Designing a nanobody against an ArsR family regulator

The target, an ArsR family transcriptional regulator from Flavobacterium: MLTESRVDILKIIHKNSKITIRELSENIGLSLSAIDKNLLFLKDLGILKRMKGANGGYWVIHFKLP

The starting nanobody, numbered sequentially along its chain: EVQLVESGGGLVQAGGSLGLSCSASGLIFDYTPMGWYRQAPGKQREFVARILLEFLIDYADTVKGRFTISRDNAKNTVYLQMNSLKPEDTAVYYCSSLTLSGVRYWGQGTLVTVSS

The two are predicted to dock like this:
Amino acid sequence: MLTESRVDILKIIHKNSKITIRELSENIGLSLSAIDKNLLFLKDLGILKRMKGANGGYWVIHFKLP
Amino acid sequence: EVQLVESGGGLVQAGGSLGLSCSASGLIFDYTPMGWYRQAPGKQREFVARILLEFLIDYADTVKGRFTISRDNAKNTVYLQMNSLKPEDTAVYYCSSLTLSGVRYWGQGTLVTVSS
């Protein structure tokens, strides 16, 4: 479920909620496709949500785990 | 085999403090959400606190500001510091984990009794 890469994604998003998928890929060293899969997993788990903003959106991390 | 072992329960006066510990084995601790639940006699088990990361912590409204959850990944241990204890905090406290497969495990519990 949660892996080192998925926890690293959360740590990076916590520091920069407007980080892009490209920036995540560069920071973690995974492909864009791998980042997308990990983000989808975190969203499906309910721990991460993408919000829309005027300039491309941002991430919100939820504390309410099952 | 996953094992969760609580310790630190006991009798304490209202207004007092008590620290609980939970040692975990048989799981990948660093990436596993950990939590505390409690059950008073005749009542349903209720959520107290949960933690994944130092910035991903959640508390029940009834304990916010009085209880602090923390974890030490080097020791595979999660803690619950309970301050300003009230008689209604009297319960068996259970350590809990939610594994990668979505299975929740429970410890055997540690009794906390808060006397007035």

All structures and binding outcomes here are computed predictions, not measurements.

1. Is predicted binding tighter or looser after the nanobody substitutions Leu100Ile and Ser101Thr? Result: neither, really, so the starting design remains the running best. In CDR3, Leu100 lies against target Met1 and Leu2, whereas isoleucine reaches only Met1. Position 101 loses a faint contact with Met1, and nanobody Leu98 leaves target Pro66. These contacts seem dispensable.

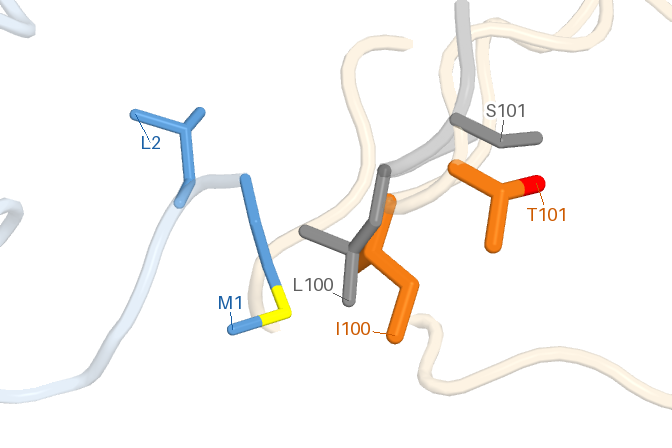
Leu100Ile and Ser101Thr beside target Met1 and Leu2, with old side chains gray, new ones orange and target residues blue. The close-ups each come from a single predicted structure, whose polar contacts are dashed; the text counts only contacts that most of the models share.

2. How does predicted binding shift, if at all, with Tyr31Phe, Phe55Trp, Thr99Ser and Val103Gly? Result: upward, and this candidate becomes the running best. In CDR2, Trp55 keeps phenylalanine's contacts with target Leu10, Lys11 and His14, and its larger ring also reaches Ile61. Nanobody Arg50 gains a hydrogen bond to the target's Phe63 backbone. Phe31 in CDR1 keeps tyrosine's partners, while Ser99 and Gly103 have no lasting contact. Tryptophan is a plausible contributor, though it is not tested alone.

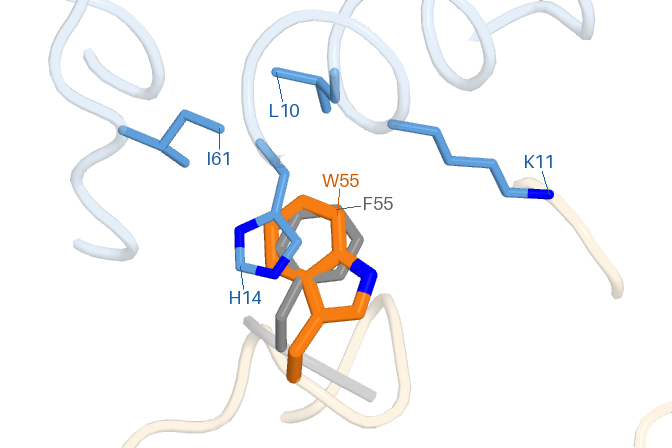
Phe55Trp with target Leu10, Lys11, His14 and Ile61.

3. Do Leu52Ile, Trp55Phe and Leu56Val strengthen predicted binding? Result: no, it gets far weaker, and no reliable placement emerges. In the running best, Leu52 touches target Leu2 and Phe63, and Leu56 touches Ile61 and Phe63. Isoleucine and valine branch closer to the backbone and may fit this hydrophobic surface poorly. The starting design accommodates Phe55, so that reversal probably isn't the whole explanation.

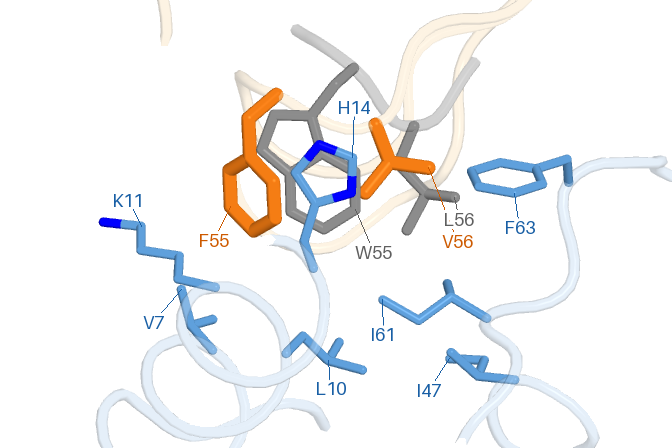
Trp55Phe and Leu56Val among target residues including Leu10, His14, Ile61 and Phe63.

4. Do Phe31Ser, Ile51Glu and Ile57Val favour predicted binding or disfavour it? Result: they disfavour it, leaving the binding mode uncertain. Phe31 covers target Leu2, Thr3, Glu4 and Val7, a surface too broad for serine. Both isoleucines only graze target Phe63, though a charge at 51 could disturb the nanobody's own packing.

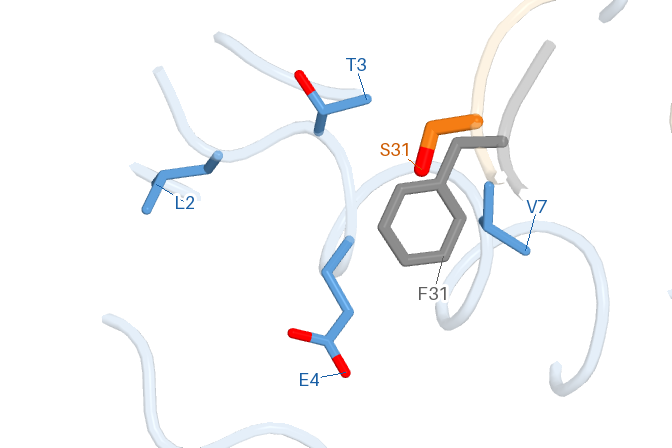
Phe31Ser with target Leu2, Thr3, Glu4 and Val7.

5. Tighter or looser predicted binding after Pro33Glu, Arg50Phe, Leu52Val and Leu56Met? Result: much looser, with no dependable model of the complex. Glutamate brings charge to where Pro33 meets target Leu2 and Leu65, and phenylalanine cannot replace Arg50's side-chain hydrogen bonding. Both leucines against target Phe63 change too, so the causes cannot be separated.

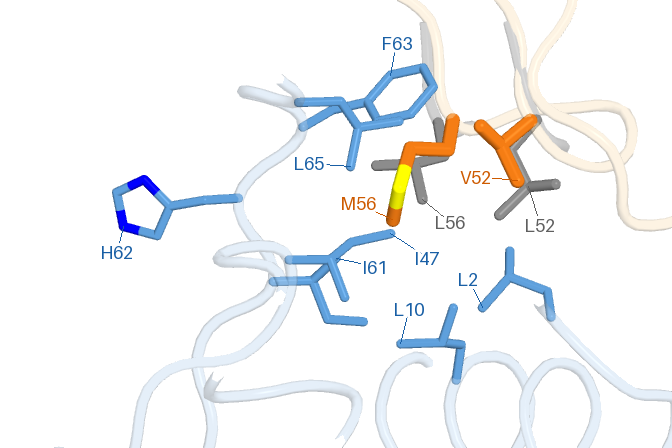
Leu56Met and Leu52Val laid onto the earlier pose, near target Leu2, Ile61 and Phe63.

6. Which way, if any, does predicted binding move with Phe31Leu, Leu56Thr, Ile57Val and Leu100Thr? Result: sharply downward, and the nanobody's position becomes unclear. Position 31 loses its ring, and small, polar threonines replace Leu56, against target Ile61 and Phe63, and Leu100, against Met1, Leu2 and Leu45. Reduced hydrophobic coverage is a likely cause.

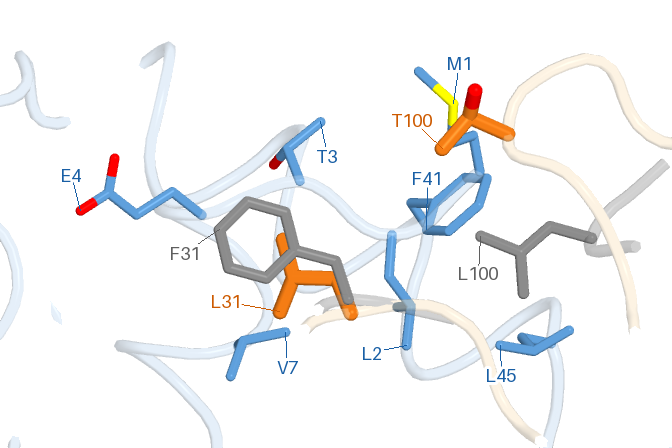
Phe31Leu and Leu100Thr laid onto the earlier pose, near target Met1, Leu2, Val7 and Leu45.

7. Do Arg50Lys, Ile57Asn and Leu100Met strengthen predicted binding? Result: yes, and all three enter the running best. Flexible Met100 keeps target Leu2 and Leu45 and exchanges Met1 for Leu65, perhaps settling better among these leucines. Lys50 preserves the hydrogen bond to the target's Phe63 backbone, and position 57 stays peripheral. The contacts point to methionine without isolating it.

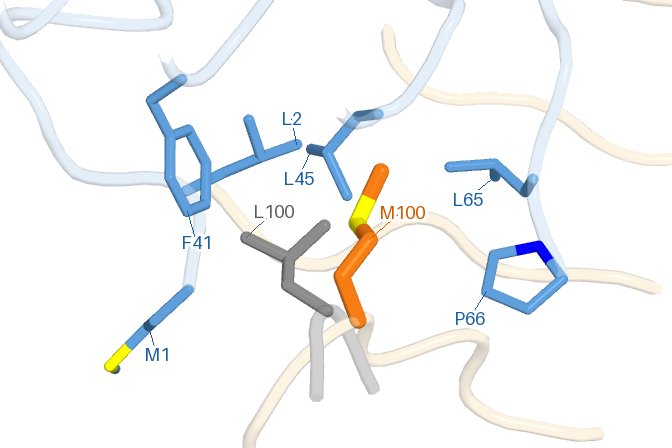
Leu100Met among target residues including Met1, Leu2, Leu45 and Leu65.

8. Do Pro33Arg, Leu53Pro, Leu56Asp and Asp58His favour or disfavour predicted binding? Result: they strongly disfavour it, and no trustworthy arrangement is found. Charges replace Pro33 and Leu56, both against target Phe63. Proline removes Leu53's side chain from target Val7 and Lys11 and may distort CDR2. Asp58 has only a marginal contact to lose.

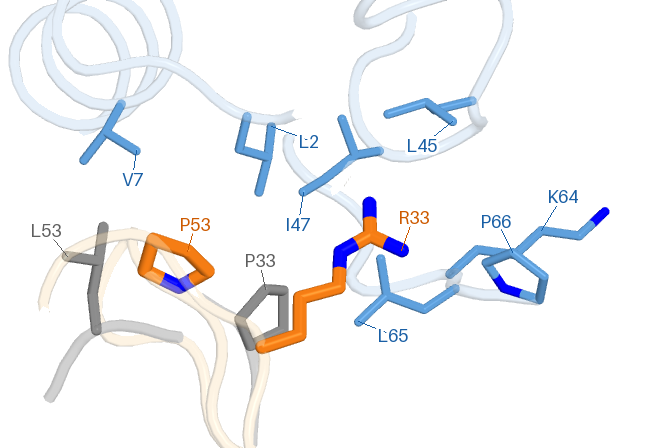
Pro33Arg and Leu53Pro laid onto the earlier pose, near target Leu2, Val7 and Leu65.

9. Is predicted binding tighter or looser after Phe31Ser, Lys50Arg, Asn57Asp and Ser101Asp? Result: looser. Phe31 rests on target Thr3, Glu4 and Val7, but serine merely brushes Leu2 and Val7. Position 50's hydrogen bond moves from the target's Phe63 backbone to that of Leu65, and both new aspartates remain peripheral. The lost ring is the leading suspect, consistent with candidate 4.

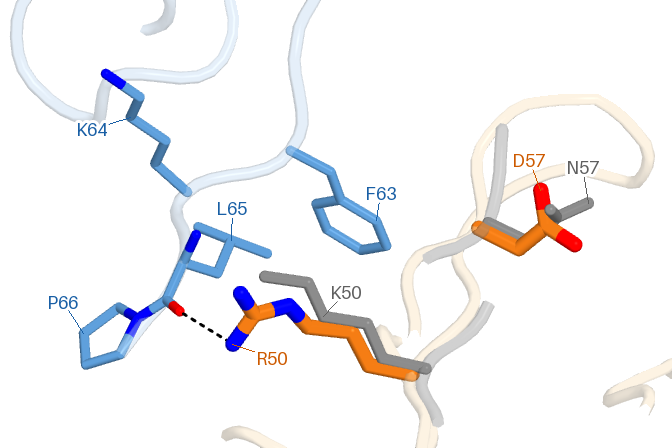
Lys50Arg and Asn57Asp beside target Phe63, Lys64, Leu65 and Pro66.

10. How does predicted binding shift, if at all, with Ile51Val and Trp55Asn? Result: downward. Asparagine holds none of tryptophan's contacts with target Leu10, Lys11, His14 and Ile61, while position 51 still just skims Phe63. The nanobody repositions, its Ile28 taking over target Thr3 and Glu4 from its Phe31. This suggests that Trp55 anchors the interface.

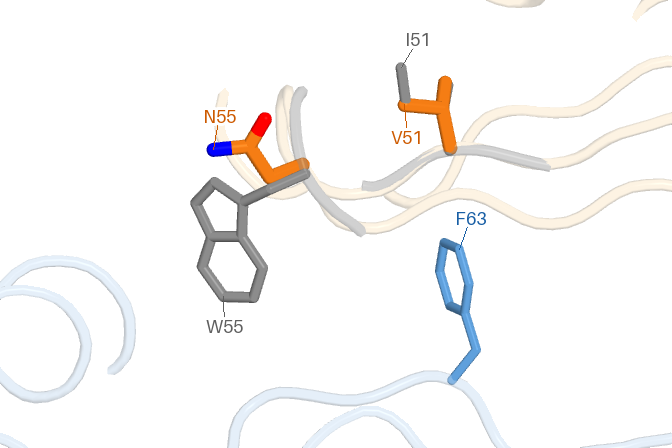
Trp55Asn and Ile51Val with target Phe63, the old nanobody laid onto the new pose.

11. Do Lys50Ser, Leu52Phe, Trp55Ile and Ser101Asp strengthen predicted binding? Result: no, it weakens greatly, and the complex cannot be modelled reliably. Serine is probably too short for Lys50's bond to the target's Phe63 backbone, and isoleucine offers less surface than Trp55. A ring at 52 may also crowd target Leu2 and Phe63.

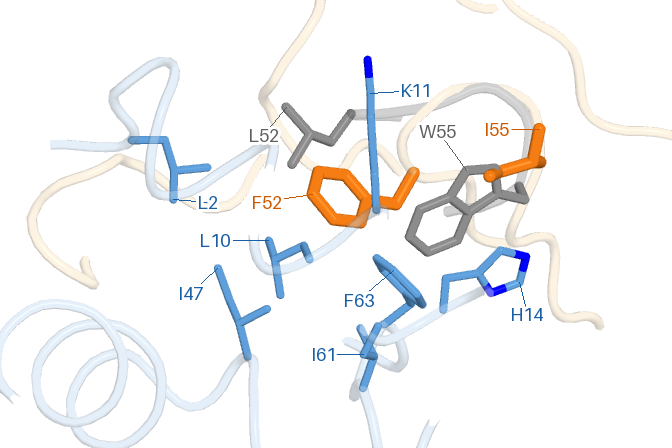
Leu52Phe and Trp55Ile among target residues including Leu2, Leu10, His14 and Phe63.

12. Do Lys50Trp, Leu53Trp and Asn57Leu favour predicted binding or disfavour it? Result: they heavily disfavour it, with no convincing fit. Bulky rings replace Lys50, which hydrogen-bonds to target Phe63, and Leu53, which lies on Val7 and Lys11. Crowding or the loss of that bond could be responsible.

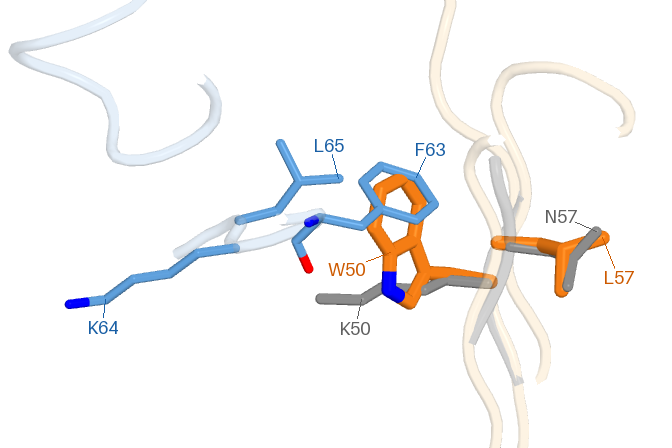
Lys50Trp and Asn57Leu laid onto the earlier pose, beside target Phe63, Lys64 and Leu65.

13. Tighter or looser predicted binding after Ile28Ala and Pro33Ala? Result: tighter, and both are carried into the running best. In CDR1, position 28 loses a faint contact with target Met1. Proline at 33 sits against target Leu2, Phe63 and Leu65, whereas alanine only grazes the latter two. The contacts do not explain the gain; a less constrained backbone is one possibility.

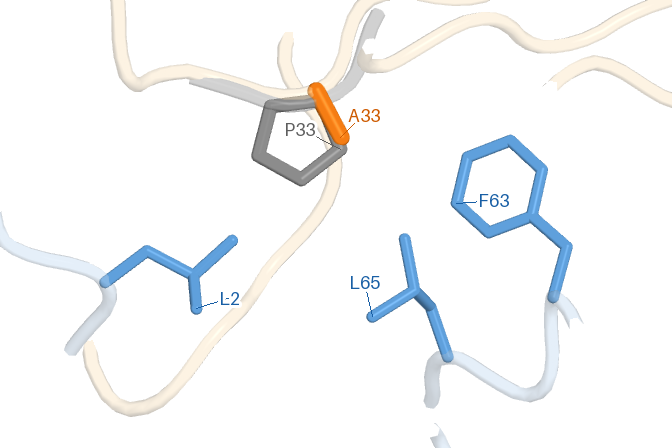
Pro33Ala with target Leu2, Phe63 and Leu65.

14. Does predicted binding shift with Trp55Asn and Ser101Tyr? Result: it falls steeply, and no orientation is well supported. Tyrosine adds bulk at a position that scarcely reaches target Met1. The likelier cause is the loss of Trp55 from target Leu10, Lys11, His14 and Ile61, as in candidate 10.

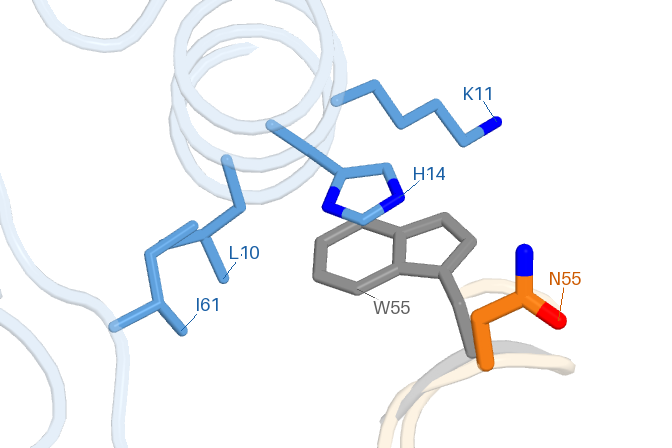
Trp55Asn laid onto the earlier pose, with target Leu10, Lys11, His14 and Ile61.

15. Do Leu56Asp and Arg104Glu strengthen predicted binding? Result: no, it is far weaker, with no settled placement. Leu56 nestles against target Ile47, Ile61 and Phe63, where a carboxylate would probably be costly to bury. Arg104 only brushes target Pro66, making position 56 the stronger suspect, though the charge reversal may contribute.

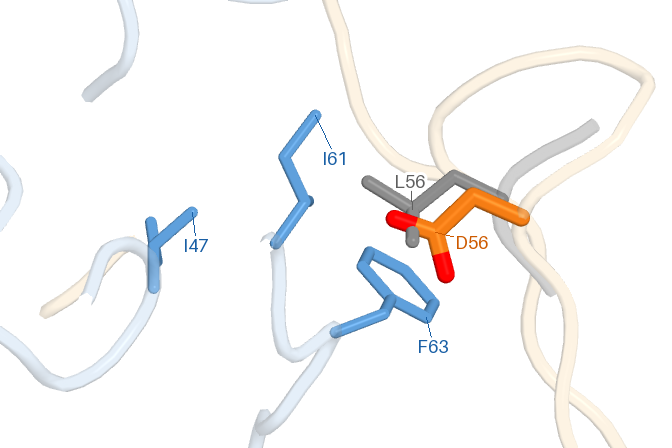
Leu56Asp with target Ile47, Ile61 and Phe63.

16. Do Ala33Ile, Lys50Arg and Asn57Ile favour or disfavour predicted binding? Result: they favour it, giving a new running best. Ile33 turns alanine's glancing contacts with target Phe63 and Leu65 into full packing. Arg50 keeps the Phe63 backbone hydrogen bond and adds Leu65, while Ile57 stays peripheral. Neighbouring contacts rearrange, with nanobody Leu98 gaining target Leu45. Fuller hydrophobic packing may explain the gain; arginine appears in both improved and poorer candidates.

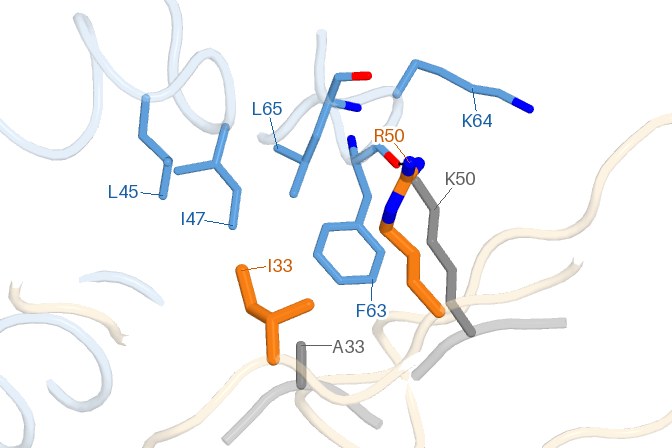
Lys50Arg and Ala33Ile among target residues including Leu45, Phe63 and Leu65.

Candidate 16 is the best overall, with a confidently modelled interface and far better predicted binding than the start. It carries Ile28Ala, Tyr31Phe, Pro33Ile, Phe55Trp, Thr99Ser, Leu100Met and Val103Gly, while positions 50 and 57 have returned to their starting residues.

Its sequence: EVQLVESGGGLVQAGGSLGLSCSASGLAFDFTIMGWYRQAPGKQREFVARILLEWLIDYADTVKGRFTISRDNAKNTVYLQMNSLKPEDTAVYYCSSLSMSGGRYWGQGTLVTVSS

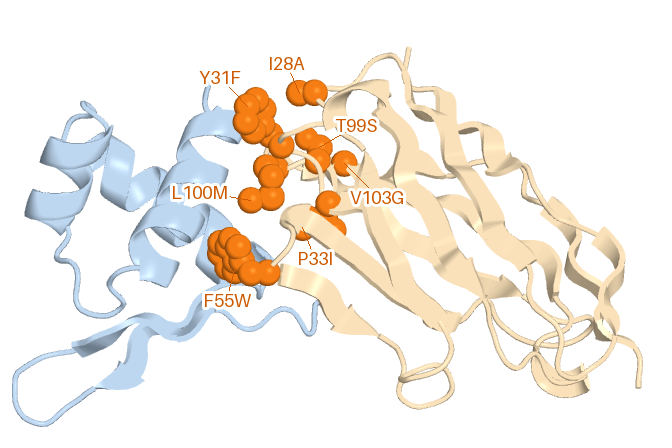
The final complex, target pale blue and nanobody pale orange, with side chains that differ from the start as orange spheres.

The predictions favour hydrophobic coverage of the target's N-terminal helix and its C-terminal strand and tail. On the helix, they favour an aromatic ring at nanobody position 31 over target Thr3, Glu4 and Val7, and leucine at 53 against Val7 and Lys11. Tryptophan at 55 bridges target Leu10, Lys11 and His14 to Ile61. Around target Phe63, they favour leucines at 52 and 56, isoleucine at 33, and arginine or lysine at 50 to hydrogen-bond to the backbone.

The final model adds a salt bridge from nanobody Asp58 to target Lys64 and places Leu98 against target Leu45. Nanobody Met100 meets target Thr3 and Arg6, with a backbone hydrogen bond to the latter. Position 57 appears tolerant.

With the caution that substitutions always come in groups, the predictions argue against small polar residues at 31 and 55, charges at 33 and 56, bulky rings at 50, 52 and 53, and replacing Leu56 at all.